# Nanobody variants against the toxin RelE

The target is the addiction module toxin RelE from Actinomycetota.

Target sequence: MSGHFVVGFLNRDVEKEYQKLDGSQRRLVRIAVAKLKTRADEIGTPLHGELAGCKKIKWRNAGLRMVFGIREDGTVEIAEIVAIGRRDRSEVYKTAAERLSKRPAMVEYDGALR

Starting nanobody, numbered sequentially along the chain: QVQLQESGGGLVQPGGSLRLSCAASGGTYYFSRMSWVRQAPGEGREWVSSITWGGGSTYYADSVKGRFTIARDNVKNTLYLLMDSLKSDDTAVYYCAKSDSSSRRAPYQHWGQGTQVTVSS

Predicted complex (target, then binder):
């Protein structure tokens, strides 16, 4: 049975990267998003090092790369897009690592439960 | 190169309490599931508790619900297990484990060395 994933952008900066793509590149991303909704755990190539836990999808002919990861929020699994880049592969991975190091979405430790 | 280092184990009487710590470094944790897994002598590994790092959702094995609390500190990048009402059945080596994905089905890729908890009576 296929999985079910909510797909989203990590933040507005990723959404802006998507919106700056040309129509054919946006179409490629939309097709990948449709696949992520049911197959995020099966597709993409794992990344390593600082981006361990992330995956990539690469469109060599379009010069396009997308970095994503999977997280759980309660009972919902989320495929979350972290960066989309049209140029140098190293730039998109540097951007992804920077965003994940700065993201403040984590739940803080409750000091009363120490 | 993810590194996980447990501490806080020791000898305690039944009914006692301990706090385990797992100092984590290297890698990215936003998409991670962090877990405590224990192994008693001569037995297989038993999952105890998990937390999703980005979402903060917590999960417990039935055998520890209401007695153990998993927690994290995002600033120190440290995972905790607060253990109360300890029983002799809780005697085990406790491991900190990291999966690169928050999915419950994802395997653990990174393990600490373990910290011994002994509940003696």
């Amino acid at each position: 049975m296929s999985g079910h994933f909510v797909v989203g952008f990590l933040n507005r900066d990723v959404e802006k990267e998507y919106q700056k793509l040309d129509g054919s590149q946006r179409r490629l991303v939309r097709i990948a998003v449709a696949k992520l909704k049911t197959r995020a755990d099966e597709i993409g190539t794992p990344l390593h090092g600082e981006l361990a836990g992330c995956k990539k999808i690469k469109w060599r002919n379009a010069g396009l790369r997308m970095v994503f990861g999977i997280r759980e929020d309660g009972t919902v699994e989320i495929a979350e897009i972290v960066a989309i880049g049209r140029r140098d592969r190293s730039e998109v991975y540097k951007t992804a690592a920077e965003r994940l190091s700065k993201r403040p979405a984590m739940v803080e430790y409750d000091g009363a439960l120490r | 190169q993810v590194q996980l280092q447990e501490s806080g184990g020791g000898l305690v009487q039944p009914g006692g309490s301990l706090r385990l710590s797992c100092a984590a470094s290297g890698g990215t944790y936003y998409f991670s599931r962090m877990s405590w897994v224990r192994q008693a002598p001569g037995e297989g590994r038993e999952w105890v508790s998990s937390i999703t790092w980005g979402g903060g959702s917590t999960y417990y094995a039935d055998s520890v619900k209401g007695r153990f609390t998993i927690a994290r500190d995002n600033v120190k990048n440290t995972l905790y297990l607060l253990m109360d009402s300890l029983k002799s059945d809780d005697t085990a080596v406790y491991y900190c484990a990291k999966s690169d994905s928050s999915s419950r089905r994802a395997p653990y890729q990174h393990w600490g060395q373990g910290t011994q908890v002994t509940v003696s009576s």

Every structure and effect described here is a prediction, and none rests on a binding measurement.

## The CDR1 face and its flanking loops

What does Y30Q/F31D, in the binder's CDR1, do to the starting design?

Prediction: Affinity is expected to fall sharply, so the start remains the baseline. Binder Y30 lies against target L10, L100 and R103 and hydrogen-bonds to R71 and E80, while binder F31 sits among target residues including C54, I70, V82 and L100. The variant cannot be placed reliably. Smaller polar side chains probably suit this largely nonpolar patch poorly, though the two edits cannot be judged separately.

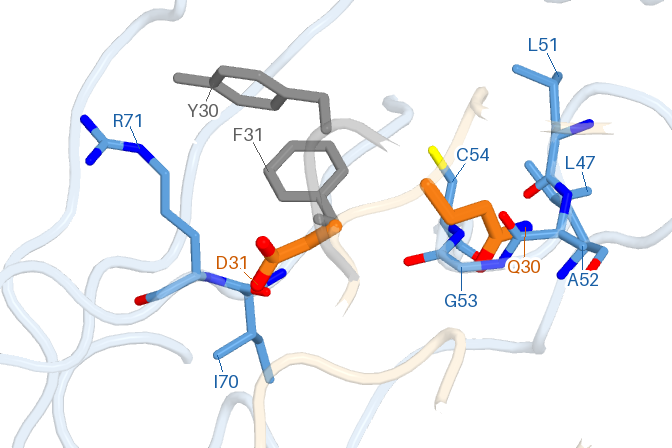
Y30Q/F31D laid onto the starting pose near target C54, I70 and R71, with old side chains gray, new ones orange and target residues blue. Only one of the repeated predictions is pictured each time, with dashes for its possible hydrogen bonds; some don't hold up in repeat predictions, and the text doesn't count them.

How does T28I/S102G, spanning CDR1 and CDR3, compare with the start?

Prediction: It ranks higher and becomes the baseline. Binder G102 keeps the backbone hydrogen bond to target I70 but gives up serine's packing against R71 and E72. Binder T28 touches target L51, whereas I28 has no lasting partner. Elsewhere, binder Y29 gains target E50 and A52, and binder T52 gains target E72, suggesting that the loops settle differently.

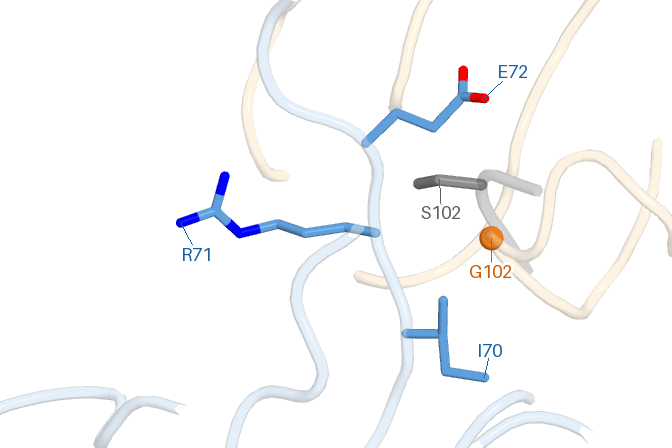
S102G beside target I70, R71 and E72.

What follows from W53Y/R104N, in CDR2 and CDR3?

Prediction: The pair is predicted to be deleterious and is dropped. Binder R104 forms salt bridges with target E72 and E77, but the shorter, neutral asparagine only grazes E77. Binder Y53 reaches target A105, where tryptophan has no regular contact. The lost charge pairing may outweigh that gain, although either edit could contribute.

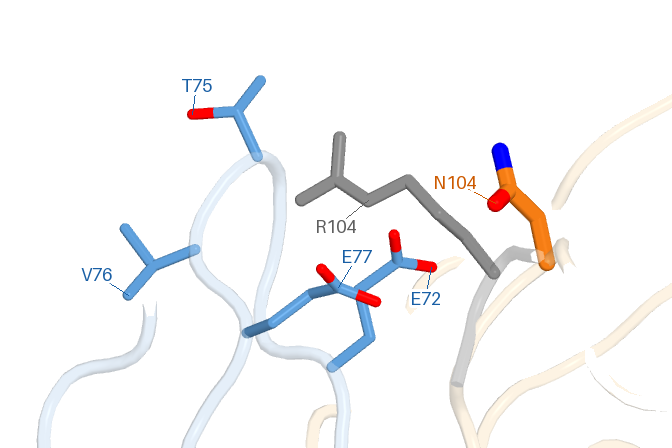
R104N with target E72, T75, V76 and E77.

And if M34E in CDR1 accompanies R104P?

Prediction: This variant ranks far lower. No dependable complex emerges. Proline cannot replace arginine's salt bridges to target E72 and E77, and it restricts the backbone. Binder M34 makes no consistent target contact, but this position usually faces the nanobody core, where a charge could disturb the fold.

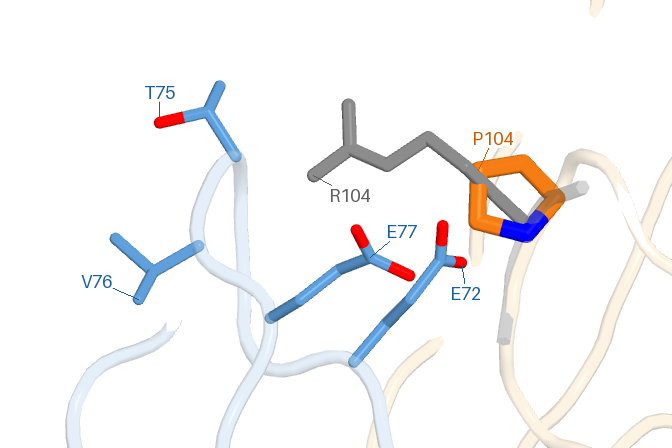
R104P overlaid on the baseline pose near target E72 and E77.

Where does Y29K/G55S, in CDR1 and CDR2, rank?

Prediction: Predicted affinity rises, and both edits join the baseline. Binder Y29 rests on target E50 and A52, and lysine keeps only the E50 contact. A positive side chain beside that glutamate is plausibly favorable. Binder position 55 has no persistent partner before or after, so its share is unclear.

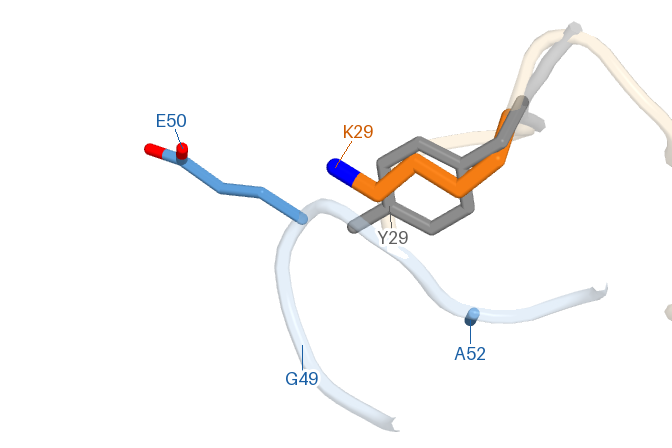
Y29K next to target G49, E50 and A52.

## Around target R71 and E80

What should we expect of Y30K/T52Q?

Prediction: Modelled affinity is much lower. In the baseline, binder Y30 contacts target L10, L100 and R103 and hydrogen-bonds to E80, while binder T52 in CDR2 only brushes target R71 and E72. The variant has no trustworthy placement. Lysine could in principle pair with target E80, but it lacks the ring's broad surface, and the glutamine may add a cost of its own.

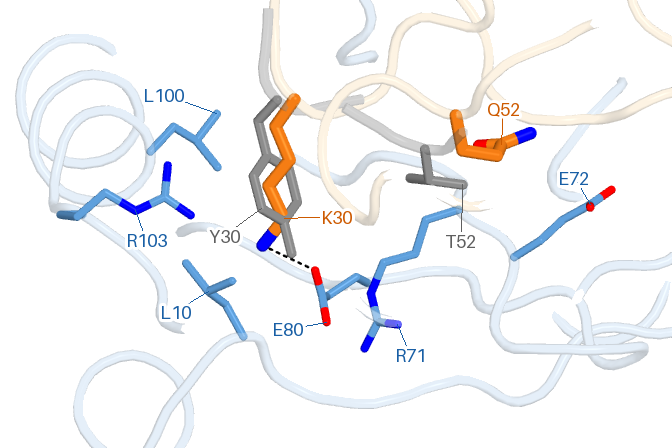
Y30K/T52Q among target L10, R71, E72, E80 and L100.

What about Y30R alone?

Prediction: It ranks lower than the baseline. Arginine still lies against target L10 and L100 and forms a salt bridge with E80, but it loses target R103 and brings a positive charge close to target R71. Repulsion and the missing ring probably cost more than the salt bridge returns.

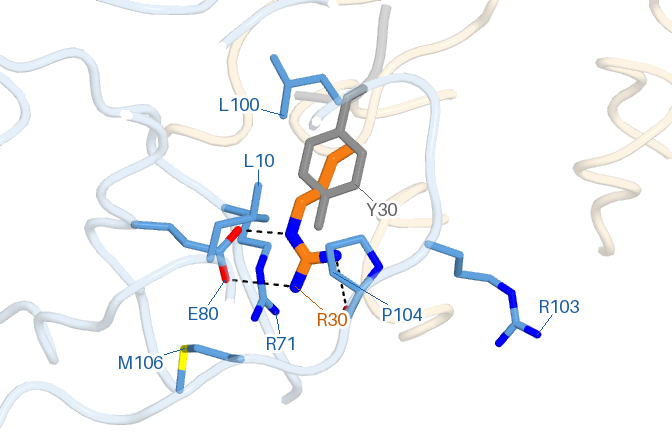
Y30R with target L10, R71, E80, L100 and R103.

Does T52M in CDR2 change the ranking?

Prediction: The edit is predicted to be neutral, and the baseline keeps threonine. The longer methionine turns a glancing contact into packing against target E72, and binder R33 gains a salt bridge to the same residue. Meanwhile, binder framework residue R72 loses target M106. Added contacts need not bring a net benefit.

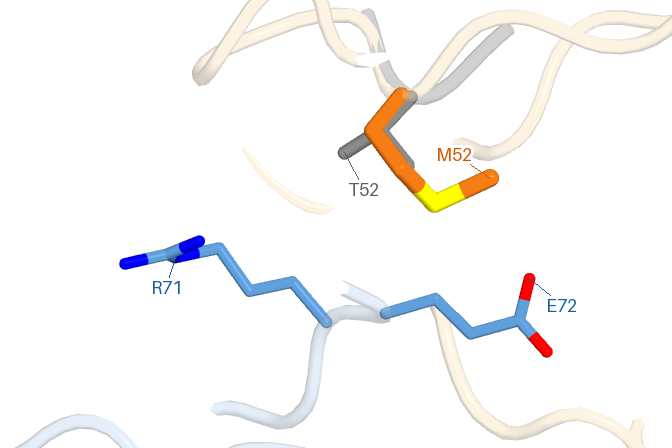
T52M beside target R71 and E72.

How does the binder respond to Y30S/S101I?

Prediction: Computed affinity falls steeply. The binding arrangement becomes uncertain. Serine retains a hydroxyl but is presumably too short to reach target E80 or cover L10 and L100 as tyrosine does. In the binder's CDR3, S101 only skims target I70, and a bulkier isoleucine might also crowd the loop.

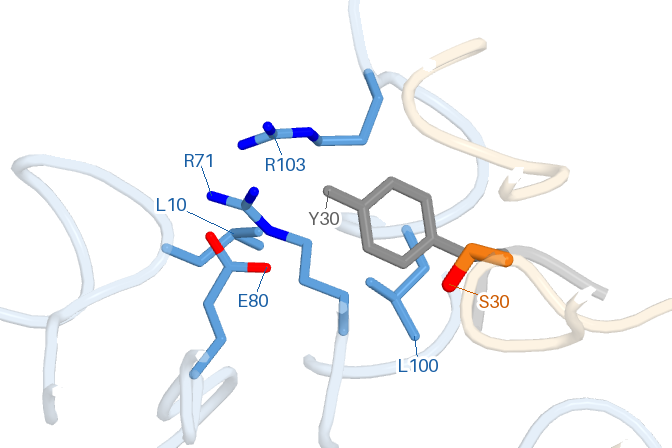
Y30S superimposed on the baseline pose near target L10, E80 and L100.

What happens with T52H/D100F, which puts rings into CDR2 and CDR3?

Prediction: The variant ranks far below the baseline. Binder H52 packs against target R71 and binder F100 against target A52, where the original residues make only faint contact. Binder R72 loses target M106, but that also happens with the neutral T52M. The contacts do not explain so large a drop.

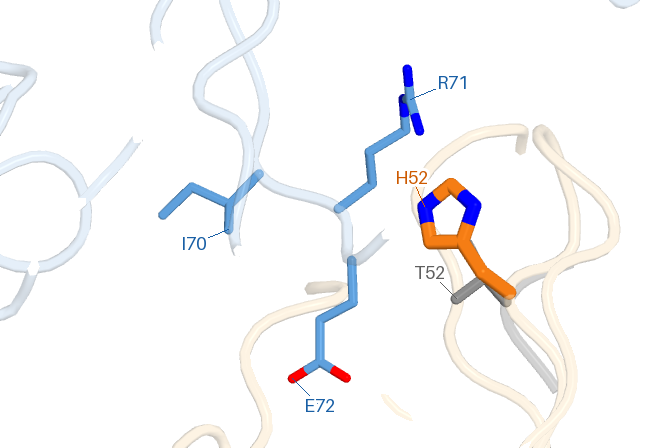
T52H near target I70, R71 and E72.

## CDR2 and CDR3 along the acidic surface

How does S55A/S57R, within CDR2, fare?

Prediction: Predicted affinity is about the same, and neither edit is kept. Binder A55 gains contact with target R71, and binder R57 forms a salt bridge with target D73, which serine hardly reaches. Binder Y59 loses its hydrogen bond to the backbone of target E72. Gains and losses may cancel, and exposed salt bridges often add little because water competes for the charges.

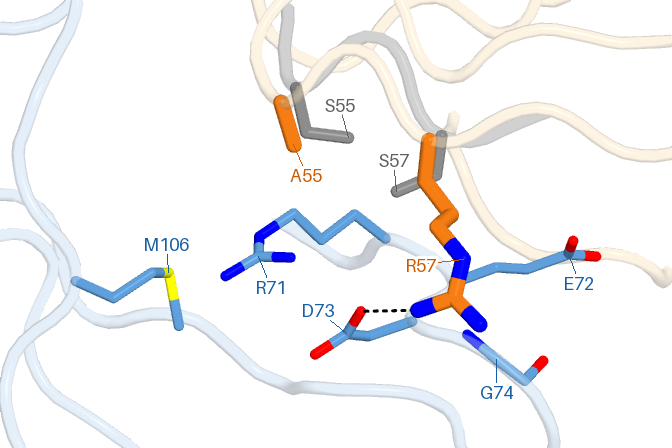
S55A/S57R alongside target R71, E72, D73 and G74.

What is the effect of R105Y in CDR3?

Prediction: It is predicted to be strongly deleterious. Binder R105 forms salt bridges with target D41 and E77, whereas tyrosine scarcely meets E77. The nanobody shifts, and its Y59 loses hydrogen bonds to the backbone of target E72 and D73. This single edit suggests that the arginine helps position the whole binder.

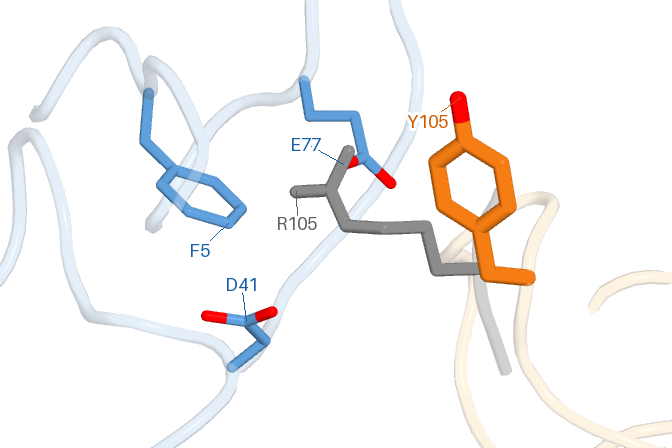
R105Y with target F5, D41 and E77.

Where does W53L in CDR2 land?

Prediction: It ranks much lower. Binder W53 has no stable target contact, while leucine touches target M106. Yet binder Y59 loses its hydrogen bonds to the backbone of target E72 and D73, along with its packing on G74. Tryptophan may support the shape of CDR2, which would also fit the lower rank of W53Y/R104N.

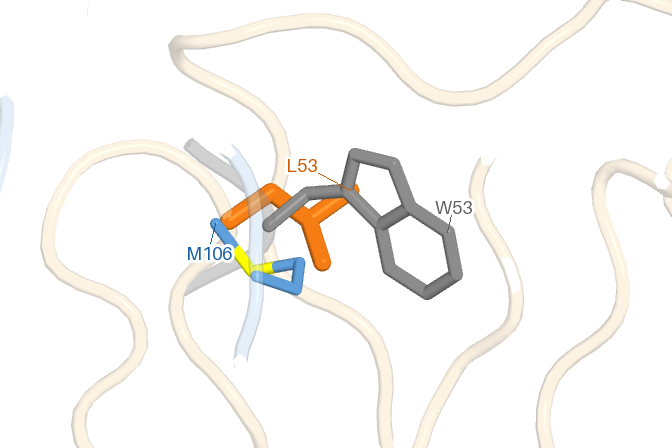
W53L beside target M106.

What does S103D do in CDR3?

Prediction: Predicted affinity is higher, making this variant the baseline. Aspartate keeps serine's contact with target I70, loses its hydrogen bond to E77, and sits near the negative charges of target D41 and E77. That local chemistry does not explain the gain. The benefit may be indirect, since binder Y30 now packs against target R71 and E80 and hydrogen-bonds to R71.

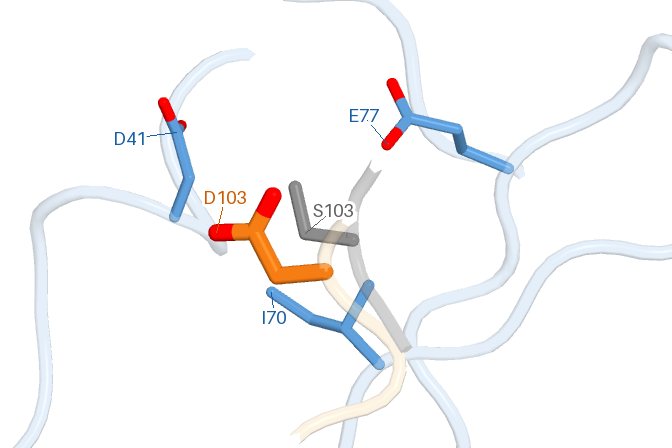
S103D near target D41, I70 and E77.

## The CDR1 rim

What if I28T restores the starting residue at this position?

Prediction: Expected affinity falls a long way, so isoleucine stays. Binder I28 has no sustained target contact, yet with threonine the complex cannot be modelled with confidence. Direct contacts offer no explanation, and isoleucine may instead help shape CDR1. The variant isolates a contribution from I28 in this baseline, while S102G remains untested alone.

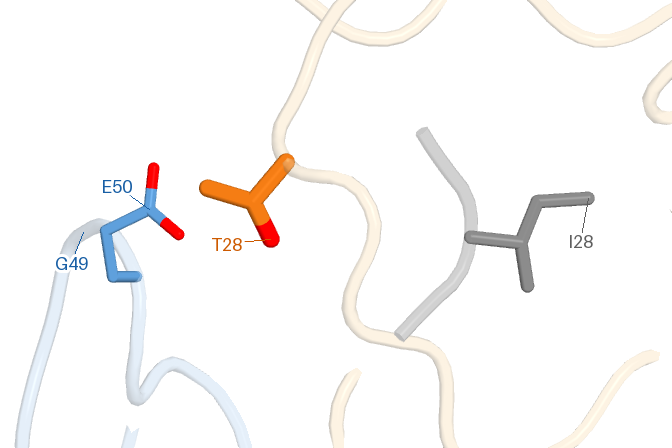
I28T placed on the baseline pose near target G49 and E50.

## Around target E72 and E77

How does R104Y compare with the baseline?

Prediction: It ranks far lower. Binder R104 both lies against target E72 and E77 and pairs with their charges, and the tyrosine variant finds no convincing pose. An aromatic ring can supply surface and its hydroxyl a hydrogen bond, but these apparently cannot stand in for the salt bridges.

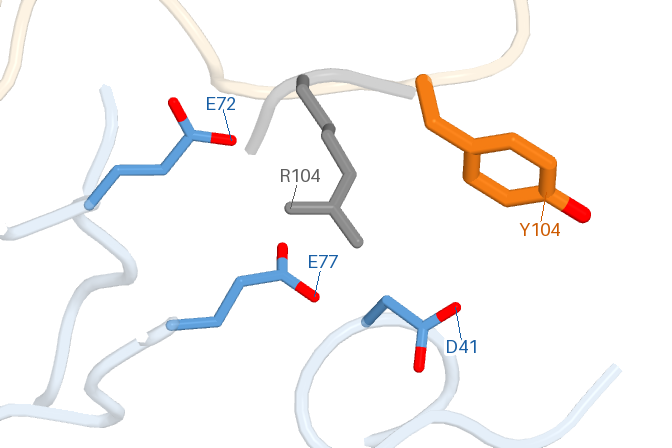
R104Y overlaid on the baseline pose with target D41, E72 and E77.

What comes of editing both neighboring arginines with R104K/R105Y?

Prediction: The pair is predicted to be highly deleterious. Its position on the target is unresolved. Lysine preserves the charge that faces target E72 and E77, while tyrosine removes the one that pairs with target D41 and E77. Because R105Y alone ranks far lower on the previous baseline, we cannot tell whether lysine is tolerated at binder position 104.

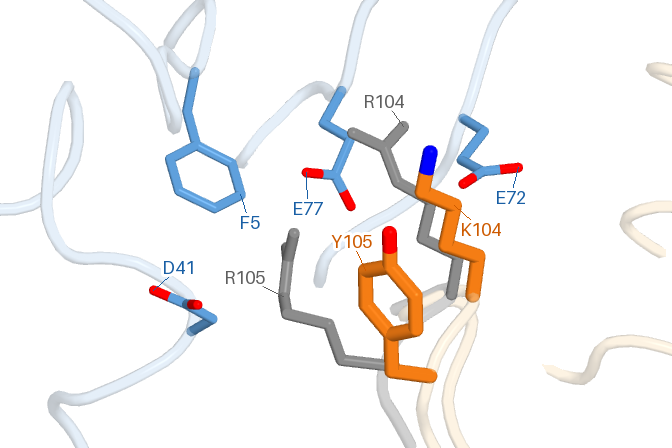
R104K/R105Y near target F5, D41, E72 and E77.

And what of Y59K/R104E, across CDR2 and CDR3?

Prediction: Modelled affinity is far lower, and the baseline stands. No reliable pose is found. Binder Y59 normally hydrogen-bonds to the backbone of target E72, D73 and G74, a fit that flexible lysine may not reproduce. Glutamate at binder position 104 would probably repel target E72 and E77. Either edit could account for the loss.

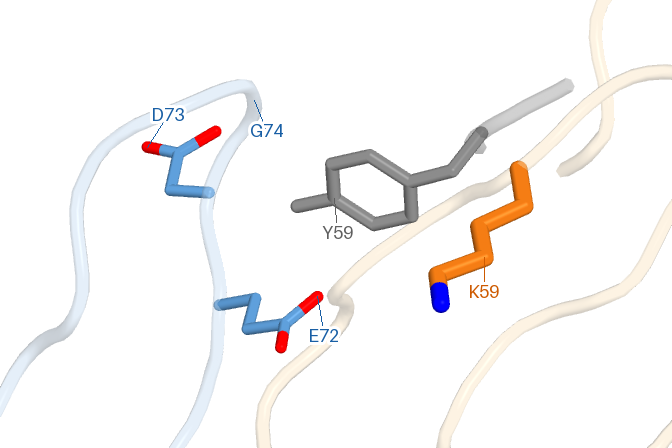
Y59K beside target E72, D73 and G74.

## The whole interface

The best design carries T28I/Y29K/G55S/S102G/S103D. It ranks far higher than the start, and its interface is predicted with moderate confidence.

Final sequence: QVQLQESGGGLVQPGGSLRLSCAASGGIKYFSRMSWVRQAPGEGREWVSSITWGSGSTYYADSVKGRFTIARDNVKNTLYLLMDSLKSDDTAVYYCAKSDSGDRRAPYQHWGQGTQVTVSS

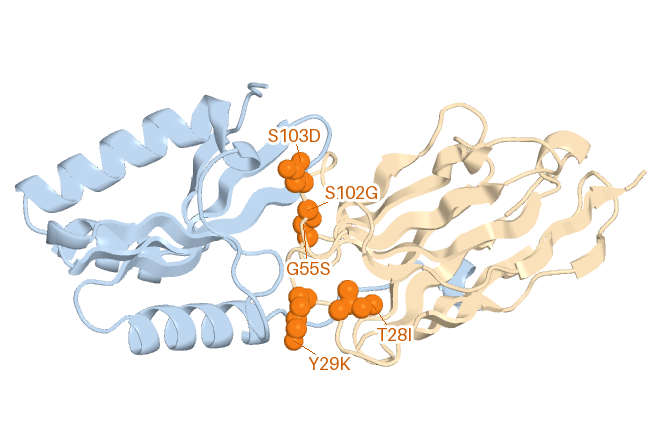
The final complex, with the target pale blue, the binder pale orange and side chains that differ from the start as orange spheres.

In CDR1, the predictions favor aromatic residues at binder positions 30 and 31. Y30 covers target L10 and L100 while hydrogen-bonding to R71 and E80. Binder F31 occupies the patch around target C54, I70 and V82, though it is never edited alone. Beside them, the binder does better with isoleucine than threonine at 28, and its K29 forms a salt bridge with target E50 in the final model.

Along the acidic surface, the predictions favor arginines at binder positions 104 and 105, the first pairing with target E72 and E77 and the second with D41 and E77. Binder G102 bonds backbone to backbone with target I70, and binder Y59 holds the target backbone from E72 to G74. Aspartate is preferred to serine at binder position 103 despite the nearby acids.

The predictions argue against trading the CDR1 rings for small or charged side chains, removing the positive charge at binder position 104 or 105, or treating binder I28 and W53 as expendable because they lack direct contacts. Extra contacts from binder positions 52, 55 and 57 bring no predicted gain in the variants that add them by T52M or S55A/S57R.